# Redesigning a minibinder for flavin reductase

The target is flavin reductase from Actinomycetes.

Target sequence: MRRVMGHFASGVTIVTALASEGPVGFTCQSFSSLSLDPPLVVFAPARSSRSWPRLRELGRFCVNVLAEEQTELSDGFASSGVDKFAGVSWRPSRLGQPVLADVVAWVDCELWAEYDGGDHTVVTARVLDLGADEGRRPLLFHRGAYRLLESPQG

Starting binder sequence: SFTEIADKLEKSFEKVEKEFYAVNKKKAKKVNKAYKKKLKKLKGKSKKLTKKAKKKNKKAMIALAKIYRALYRLYEKFEKAVEKIRKLD

All structures and binding changes here are computed predictions, not laboratory measurements.

## Mutant 1

Problem: True or false: Ser12→Ala, Lys25→Asn, Val31→Ile and Asp89→Asn cost the starting binder some predicted binding.

Solution: False; predicted binding improves. None of these positions, three in helix 1 and one at the tail, holds a target contact before or after, so contacts do not explain the gain. This mutant becomes the reference, the design that new mutants are built from and compared with.

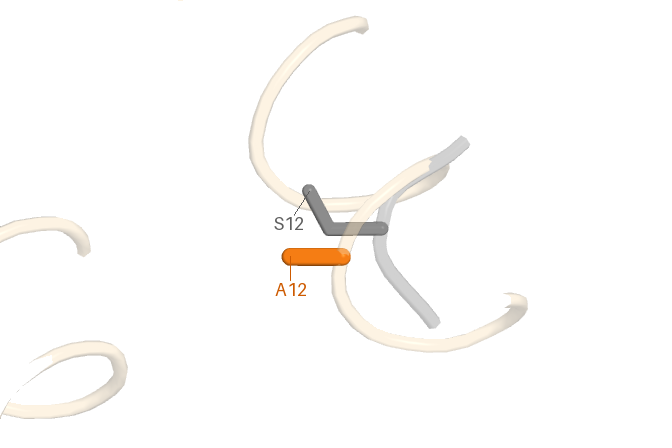
Ser12→Ala, with no target residue near enough to draw; close-ups show old side chains in gray, new ones in orange and target residues in blue. The close-ups each come from a single predicted structure, whose polar contacts are dashed; the text counts only contacts that most of the models share.

## Mutant 2

Problem: Do Thr50→Arg, Lys66→Glu and Tyr68→Asn strengthen predicted binding?

Solution: No, it gets far weaker, and the mutant cannot be placed reliably. In the reference, Lys66 lies against target Ser20 and hydrogen-bonds to its backbone, Tyr68 rests on target Pro92, and Thr50 has no regular partner. Glutamate cannot donate lysine's hydrogen bond, which may contribute.

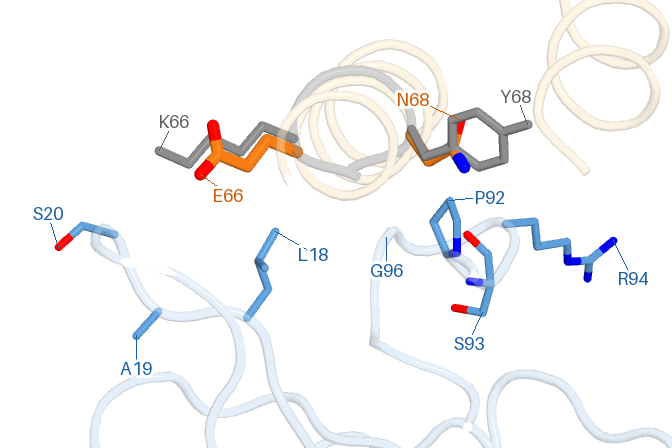
Tyr68→Asn and Lys66→Glu, overlaid on the reference pose near target Ser20 and Pro92.

## Mutant 3

Problem: I need a binder predicted to be at least as good as the reference. Does one with Lys66→Glu, Tyr68→Asn and Ile85→Leu clear that bar?

Solution: No, it is predicted to fall far short, with no dependable bound structure. Binder Ile85 lies outside the interface, so suspicion falls on the two replacements shared with mutant 2, though their effects are not separated.

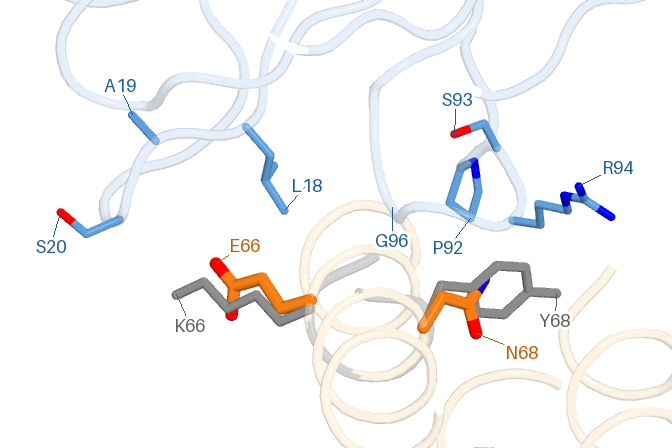
Tyr68→Asn and Lys66→Glu, laid onto the reference pose beside target Leu18, Ser20 and Pro92.

## Mutant 4

Problem: True or false: Lys66→Glu, Tyr68→Glu, Tyr72→Phe and Ile85→Leu reduce modelled binding.

Solution: True, modelled binding drops sharply, leaving the new contacts uncertain. The reference's Tyr68 and Tyr72 cover target Pro92 and Leu95. Lys66→Glu is common to all three losses so far, which suggests that the bond to target Ser20 or the positive charge matters, but it is never tested alone.

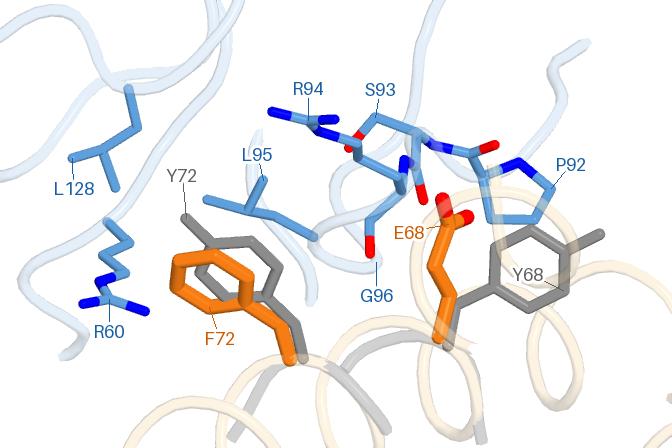
Tyr72→Phe and Tyr68→Glu, superimposed on the reference pose near target Pro92, Arg94 and Leu95.

## Mutant 5

Problem: Do Lys54→Gln, Asn57→His and Tyr72→Phe strengthen computed binding?

Solution: Yes, computed binding strengthens, and all three join the reference. Two idle binder positions now reach the target: Gln54 meets its Ala86, and His57 grazes its Val88 and Trp90. Phe72, lacking tyrosine's hydroxyl, keeps target Leu95 and adds Arg94, plausibly suiting their hydrocarbon portions.

Elsewhere, binder Glu17 gains a salt bridge to target Arg94, and binder Asn32 engages target Ser89 and the Trp90 backbone, while binder Ile5, Ile62 and Ala65 lose some packing. No single replacement can take the credit.

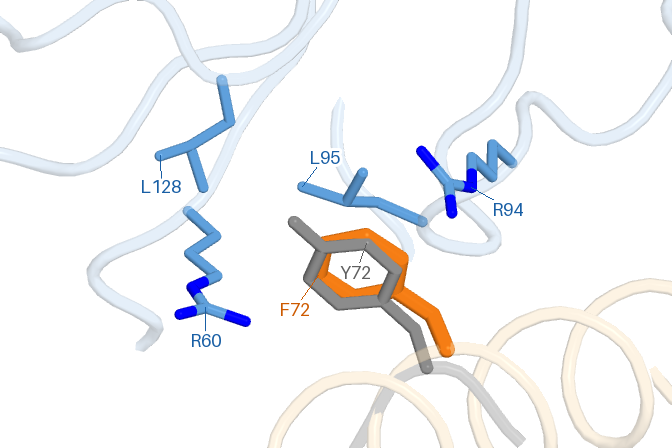
Tyr72→Phe beside target Arg60, Arg94, Leu95 and Leu128.

## Mutant 6

Problem: Does a mutant with Glu17→Tyr, Tyr21→Gln, Met61→Ala and Leu64→Trp at least match the reference's predicted binding?

Solution: No, it is predicted to bind far worse, and its placement is unclear. Tyrosine cannot keep Glu17's salt bridge to target Arg94, which binder Tyr21 also brushes. Alanine probably gives up Met61's packing against target Trp90, and tryptophan may crowd target Pro92 where Leu64 fits.

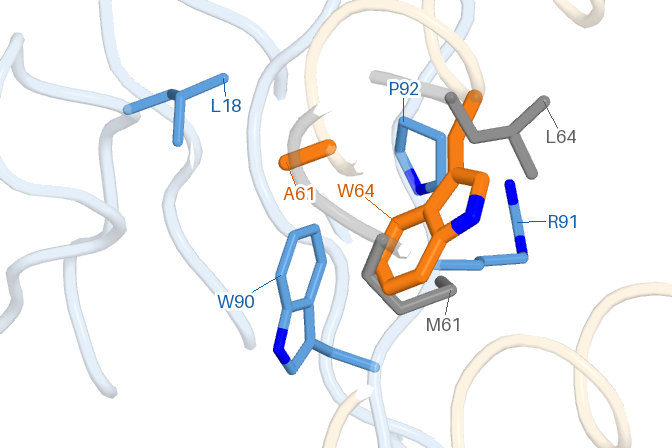
Leu64→Trp and Met61→Ala near target Leu18, Trp90, Arg91 and Pro92.

## Mutant 7

Problem: True or false: Glu17→Thr, Lys58→Ile and Met61→Ile weaken predicted binding.

Solution: True, the predicted loss is large, and no trustworthy arrangement emerges. The charge that pairs with target Arg94 is again removed. Binder Lys58 and Met61 lie against target Pro23 and Trp90, where stiff, branched isoleucines may fit less well than flexible chains.

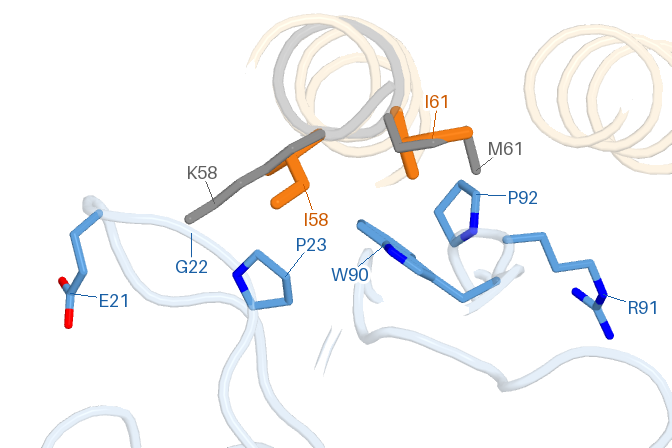
Lys58→Ile and Met61→Ile near target Pro23 and Trp90.

## Mutant 8

Problem: Do Asn24→Gln, Lys36→Gln and Tyr68→Asn strengthen modelled binding?

Solution: Yes, modelled binding improves, making this the new reference. Where Lys36 only skims target Ser89, Gln36 hydrogen-bonds to it and to the target's Gly87 backbone. Asn68 trades ring packing for hydrogen bonds to the backbone of target Pro92 and Ser93. Gln24 stays out of contact.

Binder Tyr21 and Ala28 also settle against target Arg94 and Arg91, and binder Gln54 bonds to target Asp83. Amides both donate and accept hydrogen bonds, which probably suits this accessible target backbone.

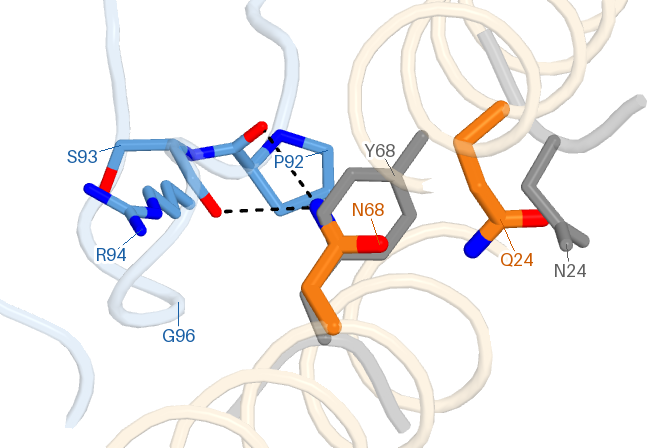
Tyr68→Asn and Asn24→Gln, with target Pro92, Ser93, Arg94 and Gly96.

## Mutant 9

Problem: I need predicted binding no worse than the reference's. Do Asn32→Gly, Gln54→Lys and Tyr75→Thr deliver it?

Solution: No, predicted binding is far lower, with no settled pose. All three replace working side chains: Asn32 bonds to the backbone of target Trp90, Gln54 bonds to target Asp83, and Tyr75 leans on target Arg94. Glycine may also loosen helix 1.

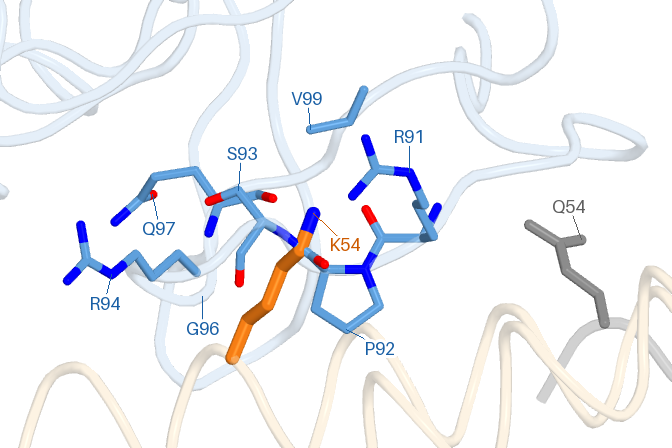
Gln54→Lys, overlaid on the reference pose, with target residues including Arg91, Pro92 and Gln97.

## Mutant 10

Problem: True or false: Glu17→Gln, Asn32→His, Asn68→Tyr and Tyr75→Phe cost the binder computed affinity.

Solution: True, computed affinity falls steeply. Neutral Gln17 only grazes target Arg94, while His32 and Phe75 disengage. Tyr68 lies along target Pro92 to Arg94 without asparagine's backbone bonds. Binder Tyr35 and Gln36 each lose a hydrogen bond too, so a weakened polar network is the likely cause.

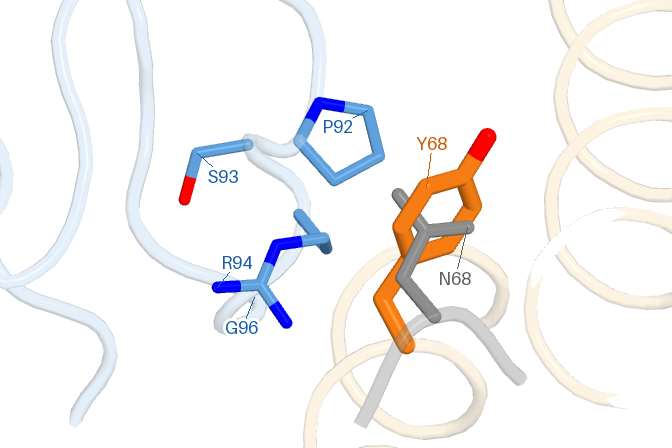
Asn68→Tyr beside target Pro92, Ser93, Arg94 and Gly96.

## Mutant 11

Problem: Do Asn25→Ser, Ala28→Glu and Phe72→Tyr strengthen predicted binding?

Solution: No, it becomes much weaker. Ser25 loses a light touch on target Arg91 and Pro92, Glu28 meets that arginine without forming a salt bridge, and Tyr72 keeps phenylalanine's partners. Binder Asn32 and Tyr35 lose their bonds to the target backbone. That may outweigh the new contacts, which include a salt bridge from binder Lys58 to target Asp83.

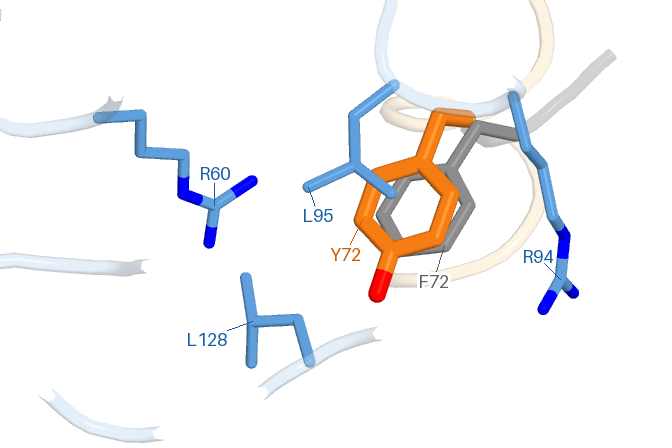
Phe72→Tyr near target Arg60, Arg94 and Leu95.

## Mutant 12

Problem: With the reference as the bar, is a mutant carrying Leu39→Asn, Ile62→Thr and Leu64→His predicted to clear it?

Solution: No, it is predicted to miss by a wide margin. Contacts change too little to explain this: Asn39 still brushes target Gly87, Thr62 sits against target Leu18, and His64 stays on target Pro92. All three replacements exchange a greasy side chain for a more polar one, so poorer hydrophobic burial is one possibility.

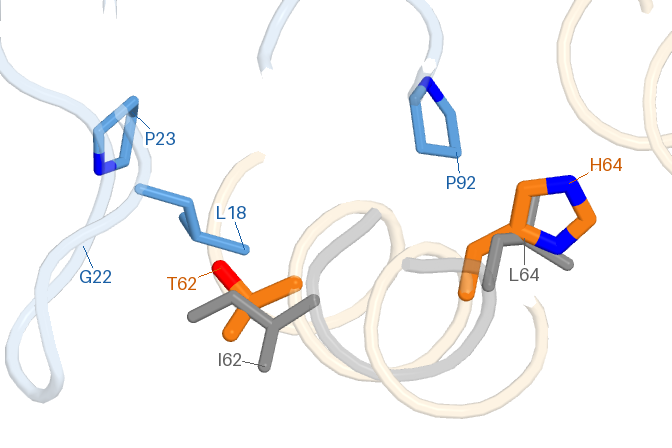
Ile62→Thr and Leu64→His beside target Leu18, Gly22, Pro23 and Pro92.

## Mutant 13

Problem: True or false: Tyr35→Met, Leu39→Met and Ala65→Arg lower expected binding.

Solution: True, expected binding is far poorer, and the bound arrangement is uncertain. Methionine cannot reproduce Tyr35's hydrogen bond to target Gly87, which binder Leu39 also skims. Binder Ala65 nestles against target Pro92 and Gly96, where arginine probably lacks room.

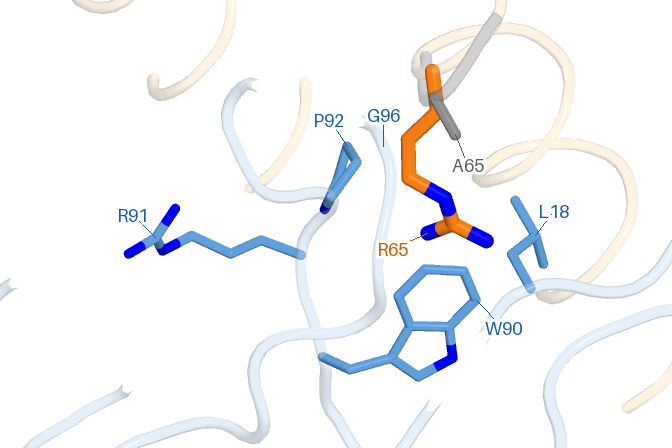
Ala65→Arg, laid onto the reference pose among target Leu18, Trp90, Pro92 and Gly96.

## Mutant 14

Problem: Do Glu17→Asp, Gln36→Met and Phe72→Tyr strengthen modelled binding?

Solution: No, modelled binding stays about the same, and the reference is kept. Asp17 preserves the salt bridge to target Arg94, and Tyr72 still contacts that arginine and target Leu95. Met36 gives up hydrogen bonding but rests on target Gly87. New contacts, including a bond from binder Tyr21 to the backbone of target Arg94, may compensate.

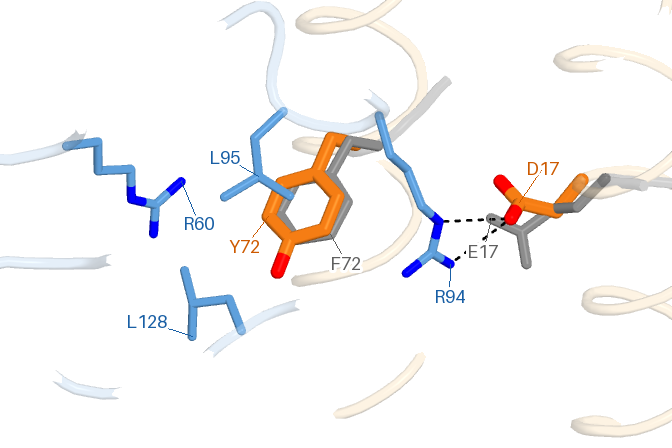
Phe72→Tyr and Glu17→Asp near target Arg94 and Leu95.

## Mutant 15

Problem: I need to keep at least the reference's predicted binding. Do Thr50→Ile, Lys58→Pro and Asn68→Gln manage that?

Solution: No, predicted binding falls far below it, and the binder shifts position. Ile50 remains out of contact, while Pro58 loses lysine's hold on target Pro23 and may distort helix 2. The longer Gln68 bonds to the target backbone at Arg94 instead of Pro92 and Ser93. Binder Glu17, Tyr21 and Ala28 lose interactions with the target's arginines, which extra packing by binder Ile62 apparently cannot offset.

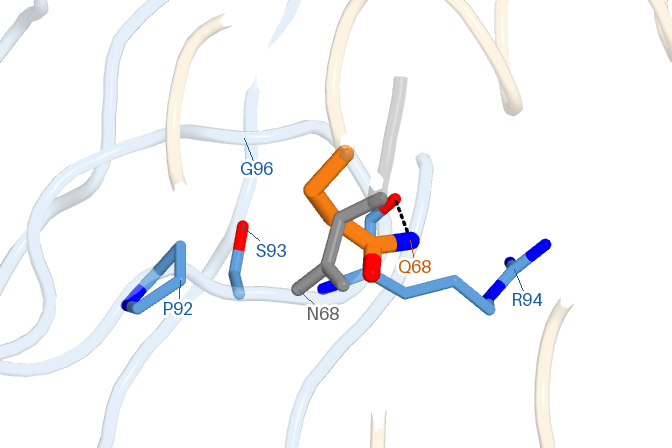
Asn68→Gln beside target Pro92, Ser93, Arg94 and Gly96.

## Mutant 16

Problem: True or false: Asn25→Asp, Gln54→Arg and Phe72→Tyr sacrifice some predicted binding.

Solution: False; predicted binding is roughly retained, and the reference stands. Asp25 gains a salt bridge to target Arg91, while Arg54 keeps target Ala86 but loses the bond to target Asp83, so the effects may cancel. Tyr72 has the same partners as phenylalanine.

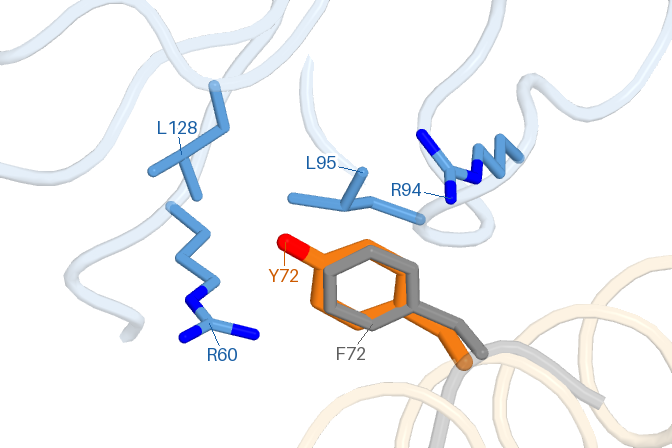
Phe72→Tyr with target Arg60, Arg94, Leu95 and Leu128.

## What this target wants from a binder

The best design is mutant 8, which also carries the replacements of mutants 1 and 5. It is predicted to bind far better than the start, through a confidently modelled interface.

Final sequence: SFTEIADKLEKAFEKVEKEFYAVQNKKAKKINKAYQKKLKKLKGKSKKLTKKAQKKHKKAMIALAKINRALFRLYEKFEKAVEKIRKLN

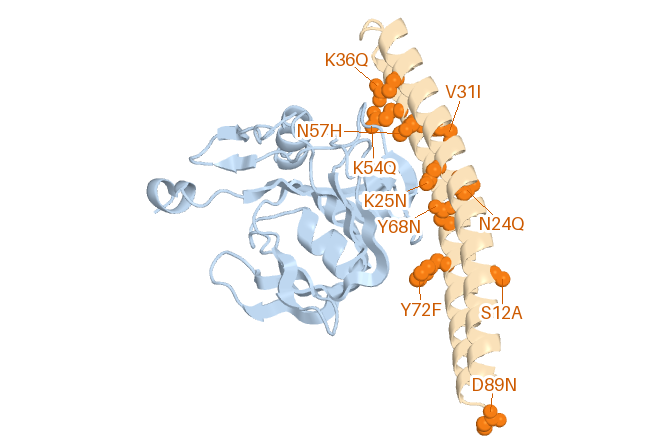
The final complex, with the target pale blue, the binder pale orange and side chains that differ from the start as orange spheres.

The predictions favor hydrogen bonds to the target backbone from Gly87 to Leu95, supplied by binder Asn32, Tyr35, Gln36, Asn68 and Arg69. They also favor surrounding target Arg94 with an acid at binder position 17, either Glu or Asp, and aromatic rings at 21, 72 and 75. Binder Met61, Leu64 and the small Ala65 provide a nonpolar face for target Trp90 and Pro92, while binder Lys58 covers target Pro23 and binder Glu76 pairs with target Arg60. Binder positions 25, 36, 54 and 72 accept some variation.

Because every mutant combines replacements, the warnings are inferences. The predictions argue against removing the binder's charge at 17, replacing Asn32 or Met61, making 62 and 64 polar, adding bulk at 65, placing glutamate at 66, or putting glycine or proline into the contacting helices.